Q: The target is an exosome protein from Methanosarcinales.

Target sequence: MIHYIHLRTIAQATEDPEKVRSALKLLLPPPGQLAKKDSITVHETVTTGYHGNSIIVMEAELKKNKDCQYVVDRITEHLGPAGISQLAAELPQRVDDDCTLYIRFNKQEAYLGKLMTTTKSDSILVRIKIKAYPARADKAIQVALSLLGEGD

Starting binder: SEEQLIKFIKIMQRELKRVPGNSKYAKKVKKKLKELKKAVKKGSEESLEKIKKLIKKIKKALEELKKENKNNEAVLEAFDYLLLVRLYFRDI

Predicted structure:
Amino acid sequence: MIHYIHLRTIAQATEDPEKVRSALKLLLPPPGQLAKKDSITVHETVTTGYHGNSIIVMEAELKKNKDCQYVVDRITEHLGPAGISQLAAELPQRVDDDCTLYIRFNKQEAYLGKLMTTTKSDSILVRIKIKAYPARADKAIQVALSLLGEGD
Amino acid sequence: SEEQLIKFIKIMQRELKRVPGNSKYAKKVKKKLKELKKAVKKGSEESLEKIKKLIKKIKKALEELKKENKNNEAVLEAFDYLLLVRLYFRDI
Repeated sequence: MIHYIHLRTIAQATEDPEKVRSALKLLLPPPGQLAKKDSITVHETVTTGYHGNSIIVMEAELKKNKDCQYVVDRITEHLGPAGISQLAAELPQRVDDDCTLYIRFNKQEAYLGKLMTTTKSDSILVRIKIKAYPARADKAIQVALSLLGEGD
Repeated sequence: SEEQLIKFIKIMQRELKRVPGNSKYAKKVKKKLKELKKAVKKGSEESLEKIKKLIKKIKKALEELKKENKNNEAVLEAFDYLLLVRLYFRDI
């Protein structure tokens, strides 16, 4: 049902990179639960700004079904029944014509162990590329509902 | 690096193509991004103030575009990459 999941977050110079890393990892399978050794691609892009400040873009890509399902399960577990129902109702706004589902989580809450959706930038972005046949947004929404346990 | 900065600007340009093109704010952002990319490539110290002014104008136009298109992911992506551009020029 999922081609891949891509996660992205930004560590500003004023933020502790280890805290931001921990927030991103809240969504990821731990090493002992990976589909395969090194099945997740994690990388950080460091850019040095004009005045010498560091900017870090942290990304993770998951392609194995087991790893992608782990991320979805973490999201649904943290949202609970009411949060899942709300997310399901919002799918027409969150699924694009490329069959990608977008969910953003508050970085600061994630560092504290909470997954709380946000409508702001500078968040933890989750992009779920959905397998839809034909590849249309309406079909991708039906698959996304099924992923959330709402498709019946 | 300047190369990474140009990449951020190009990503914003790509995302703006996914926003309805009939908005005056979308047109303004697209225009100002071209000006910003040109100013960055010039790279002079005099360009720095022009770059900061362009960033402020882009931010204001994106804020209005967000009001027109609540929760539009292309707009939010553009904000993320604008943040990266802003941080690139931030004083330490």

A: Every structure and change in binding discussed here is predicted, not measured.

Q: In the binder's third helix, E45 grazes target Y50 and L48 rests against it. Is the pair E45Q and L48Q bad news for predicted binding?

A: No, neither good nor bad, so the starting binder remains the working design. Q48 keeps the packing and adds a hydrogen bond to Y50, while Q45 still only grazes it. Binder F89 loses its contact with Y50, perhaps offsetting that bond.

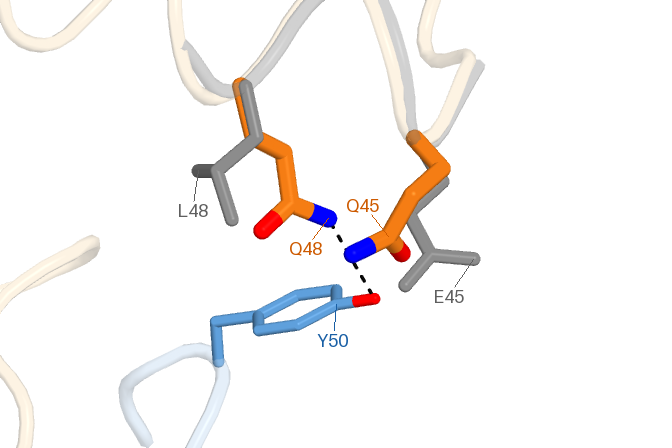
E45Q and L48Q beside target Y50, with old side chains gray, new ones orange and target residues blue. Only one of the repeated predictions is pictured each time, with dashes for its possible hydrogen bonds; only those that persist from model to model count as bonds in the text.

Q: Binder L76, in the fourth helix, lies against target R104. True or false: L76W would boost predicted affinity.

A: False; it stays about level, and leucine is retained. Tryptophan touches R104 and also reaches target T119 and K120, so there seems to be room for bulk but little reward.

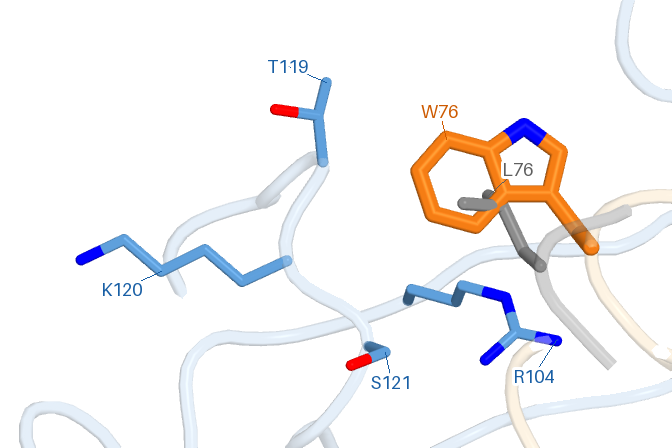
L76W with target R104, T119, K120 and S121.

Q: Binder S1 brushes target T47 and T48, while L87, in the fourth helix, contacts target Q12 and I55 and makes a backbone hydrogen bond to N53. Classify predicted binding with S1G and L87A as increased, decreased or unchanged.

A: Essentially unchanged, and neither is kept. G1 remains marginal. A87 gives up Q12 but holds I55 and the backbone bond, suggesting that leucine's full length is dispensable.

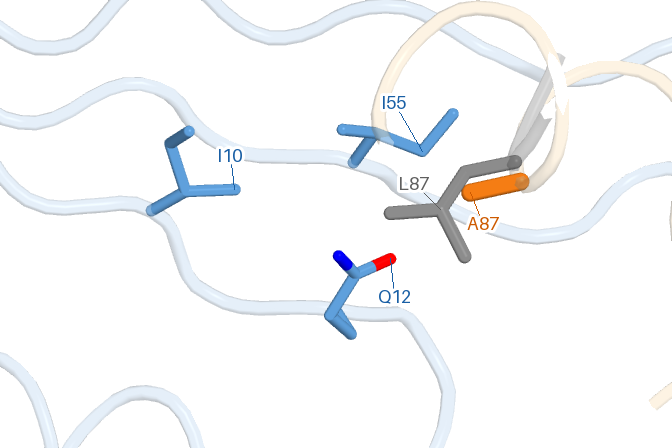
L87A with target I10, Q12 and I55.

Q: Categorise L87R, at that same spot against target Q12 and I55: enhancing, reducing or neutral for predicted affinity?

A: Reducing, so leucine stays. Arginine preserves the contacts and even hydrogen-bonds to Q12. Since alanine was tolerated, the cost may come from placing a long, charged group beside nonpolar I55.

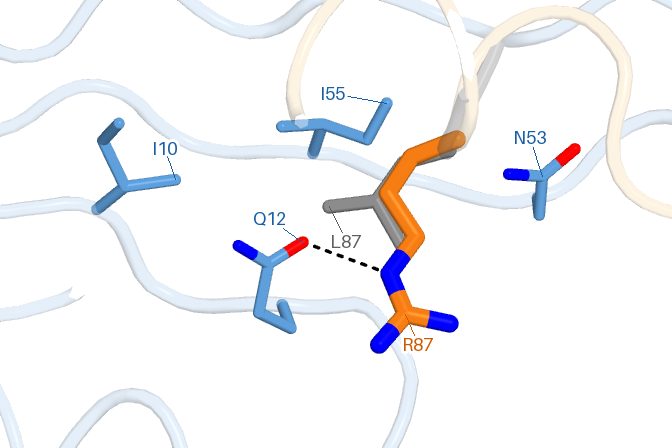
L87R with target I10, Q12, N53 and I55.

Q: In the fourth helix, binder E73 touches target Y102 and forms a salt bridge with R104, and L83 touches target D122. How do E73K and L83M change affinity?

A: They are predicted to leave it much the same and are set aside. K73 keeps Y102 and pairs with target D96 instead of R104, plausibly an even trade. M83 additionally reaches target I10 and S121.

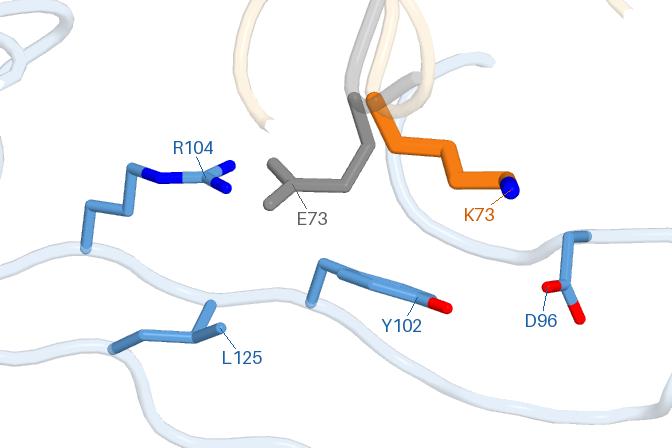
E73K with target D96, Y102, R104 and L125.

Q: Binder F89, at the end of the fourth helix, leans on target Y50. Is F89Q bad news for binding?

A: Yes, predicted binding weakens, and it is dropped. Glutamine finds no lasting contact with the target, probably because a flexible polar chain is a poor replacement for a ring against tyrosine.

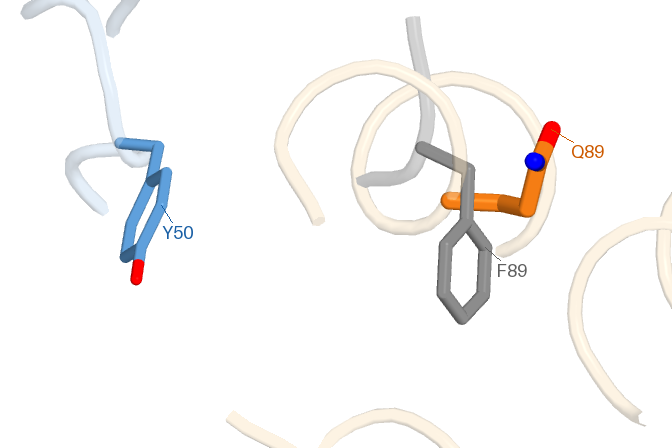
F89Q near target Y50.

Q: Binder L48 also rests on target Y50. True or false: L48R would boost affinity.

A: False; computed affinity holds steady, and the working design stands. Like glutamine, arginine packs against Y50 and hydrogen-bonds to it, while the contact from binder F89 disappears. Position 48 seems to accept long side chains of varied polarity.

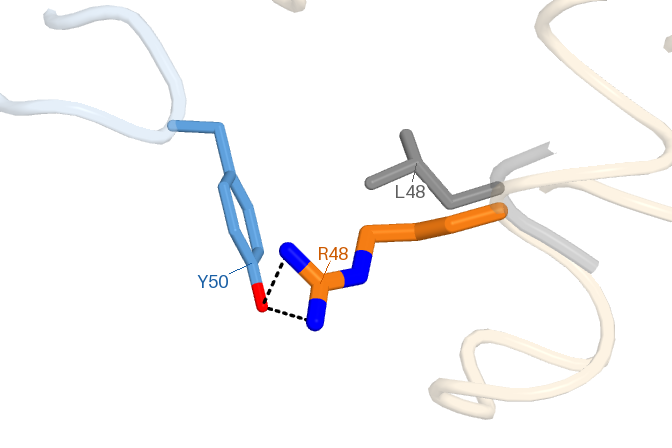
L48R beside target Y50.

Q: Binder R18, in the first helix, forms a salt bridge with target D96. Is binding increased, decreased or unchanged by R18N?

A: About unchanged in the prediction, so arginine remains. The shorter, neutral asparagine has no stable target contact, which suggests that this bridge contributes little.

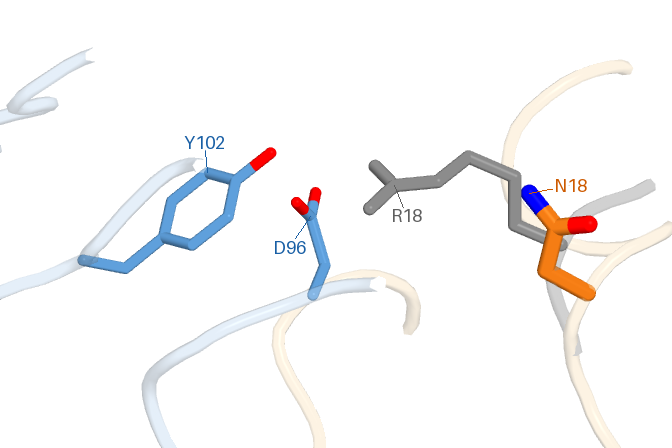
R18N with target D96 and Y102.

Q: Binder E73 contacts target Y102 and R104, and E77, a turn further along, bridges to target R8 and R127. Are E73M and E77D together affinity-enhancing, reducing or neutral?

A: Neutral in the model, and not adopted. M73 lies against target D96 and Y102, while D77 takes up a salt bridge with R104. Keeping an acid near the target's arginines may be what preserves the balance.

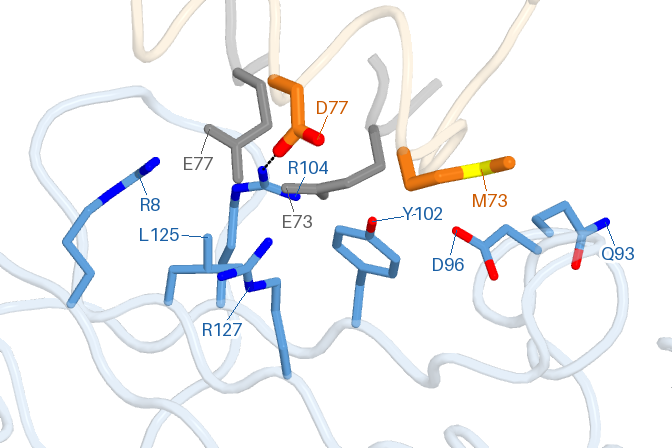
E73M and E77D with target R8, Q93, D96, Y102, R104, L125 and R127.

Q: Midway along the fourth helix, binder Y81 hydrogen-bonds to target R8, and L84 sits on target I10 and V57. How do Y81K and L84D change affinity?

A: They are predicted to lower it sharply and are discarded. No reliable bound arrangement emerges, so new contacts cannot be described. Aspartate against a hydrophobic patch and lysine beside an arginine are both plausible causes, but this variant cannot separate them.

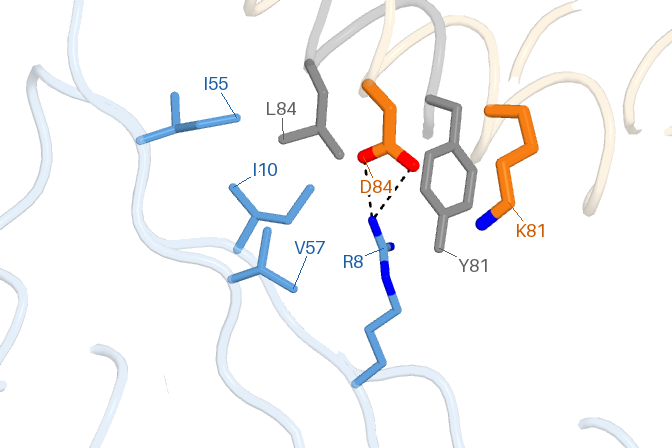
Y81K and L84D with target R8, I10, I55 and V57.

Q: Returning to binder F89, which leans on target Y50, is F89T bad news?

A: Yes, binding is expected to fall, so phenylalanine stays. Threonine still touches Y50, but binder Y88 stops packing there and L84 loses target V57. The ring may help seat this end of the helix, since the position 48 variants lost its direct contact with Y50 at no net cost.

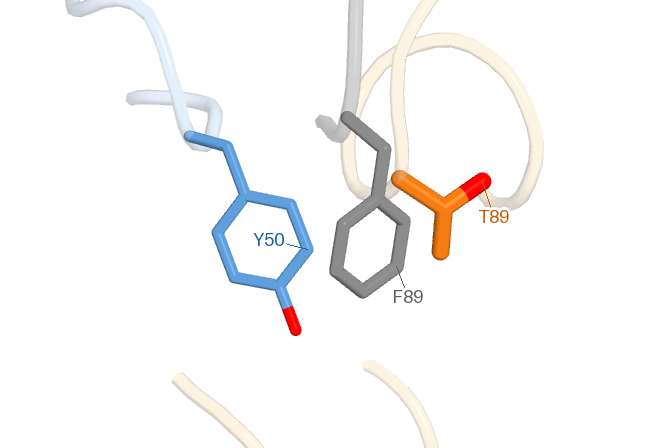
F89T beside target Y50.

Q: Binder E73 touches target Y102 and pairs with R104. True or false: E73Q would boost affinity.

A: True, predicted affinity rises greatly, and this variant becomes the working design. Q73 hydrogen-bonds to target R104 and the backbone of Q93, and packs against R94 and Y102. Unlike glutamate, its amide can donate as well as accept hydrogen bonds. That probably matters more than removing the acid, because the lysine and methionine variants, each with a second substitution, brought no gain.

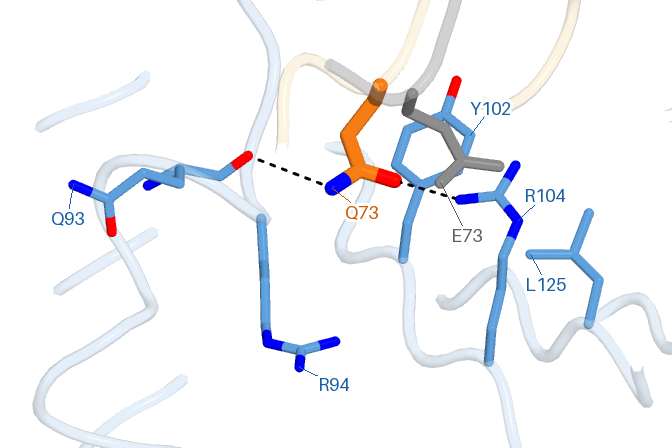
E73Q with target Q93, R94, Y102, R104 and L125.

Q: In the same helix, binder A74 has no consistent target contact and F79 only skims target S121. Classify the effect of A74H and F79Q on binding.

A: Increased, by prediction, and both join Q73 in the working design. H74 hydrogen-bonds to target D96, Q79 gains a backbone hydrogen bond with S121, and binder R18 switches from D96 to target D98. Polar partners appear to suit these target loops, though neither substitution can be credited alone.

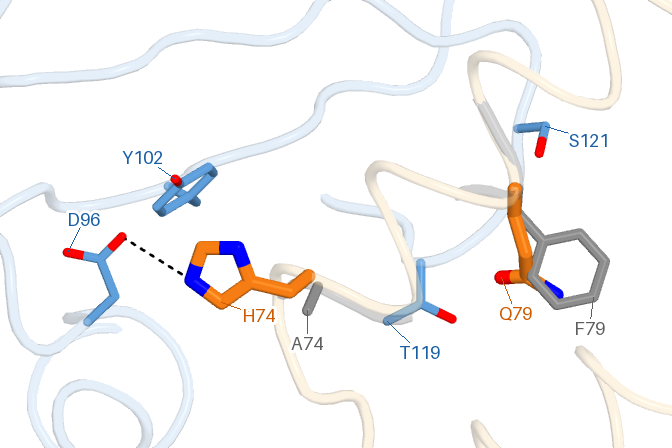
A74H and F79Q with target D96, Y102, T119 and S121.

Q: In the binder's tail, R90 hydrogen-bonds to target Q12 and I92 makes no regular contact. Categorise R90A with I92P: enhancing, reducing or neutral?

A: Neutral for computed affinity, so neither is carried forward. A90 loses the bond and just brushes target H51 and N53, while P92 settles against H51. The changes may cancel, or both may matter little.

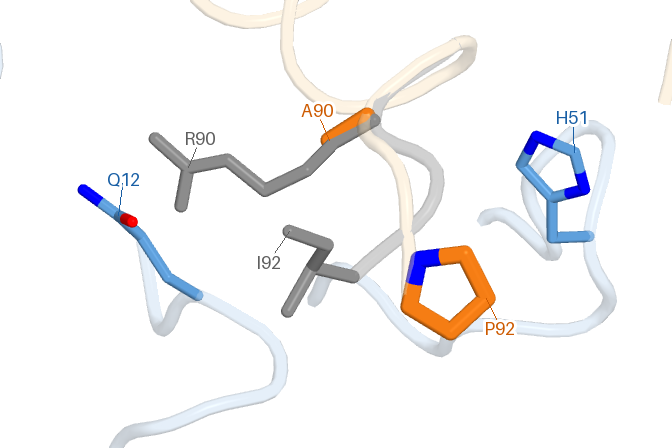
R90A and I92P with target Q12 and H51.

Q: In the working design, binder E77 bridges to target R8 and R104 and touches Y102. How does E77K change affinity?

A: It is predicted to lower it, so glutamate stays. Lysine keeps Y102 but loses both salt bridges, and its positive charge is probably repelled by the arginines. That fits the tolerance of aspartate here.

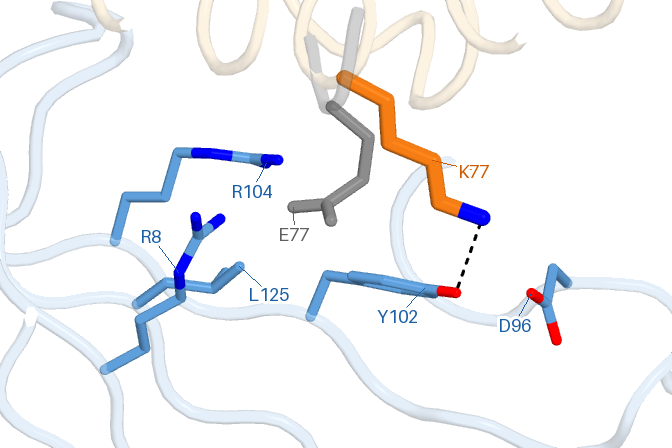
E77K with target R8, D96, Y102, R104 and L125.

Q: Binder K70, in the loop before the fourth helix, grazes target Q93, and R90 hydrogen-bonds to target Q12. Are K70N and R90A bad news?

A: No, predicted binding hardly moves, and the working design stands. N70 still only grazes Q93, and A90 has no persistent contact. Losing the Q12 bond again without a penalty suggests that it is dispensable.

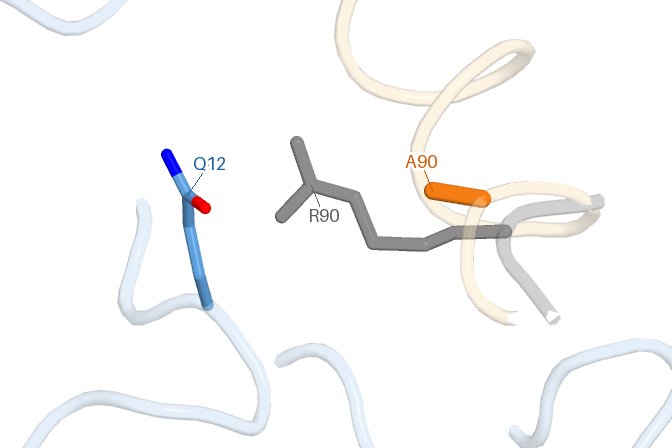
R90A near target Q12.

Q: Which design comes out best overall?

A: The one carrying E73Q, A74H and F79Q, which is predicted to bind far better than the start, with a confidently modelled interface.

Final binder: SEEQLIKFIKIMQRELKRVPGNSKYAKKVKKKLKELKKAVKKGSEESLEKIKKLIKKIKKALEELKKENKNNQHVLEAQDYLLLVRLYFRDI

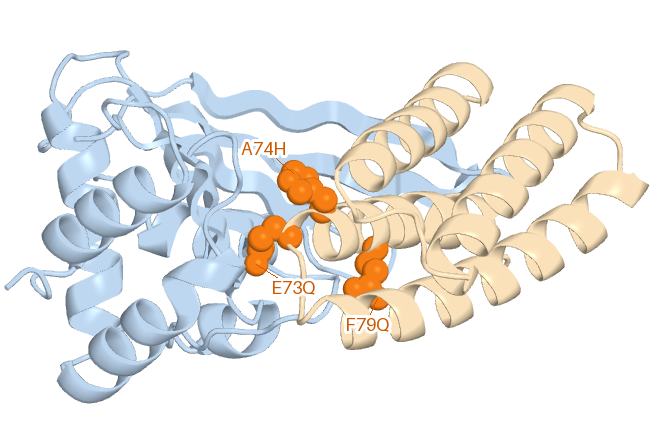
The whole final complex, with the target pale blue, the binder pale orange and side chains that differ from the start as orange spheres.

Q: What does this target want from a binder?

A: The predictions favor an interface carried by the binder's fourth helix, polar at one end and hydrophobic at the other. The clearest preference is glutamine at 73, linking target R104 to the Q93 backbone. H74 and Q79 help as a pair, facing target D96 and S121. Position 77 favors an acid, which joins binder D80 in pairing with target R8 and R104, although position 80 was never varied.

Further along, the models favor keeping binder Y81 at target R8 and L84 on I10 and V57, a nonpolar residue at 87 against I55, and phenylalanine at 89 beside Y50. Binder Y88, also never varied, adds a backbone bond to Y50. Binder positions 18, 48, 76 and 90 look forgiving.

The predictions argue against lysine at 77, arginine at 87, glutamine or threonine at 89, and above all Y81K combined with L84D.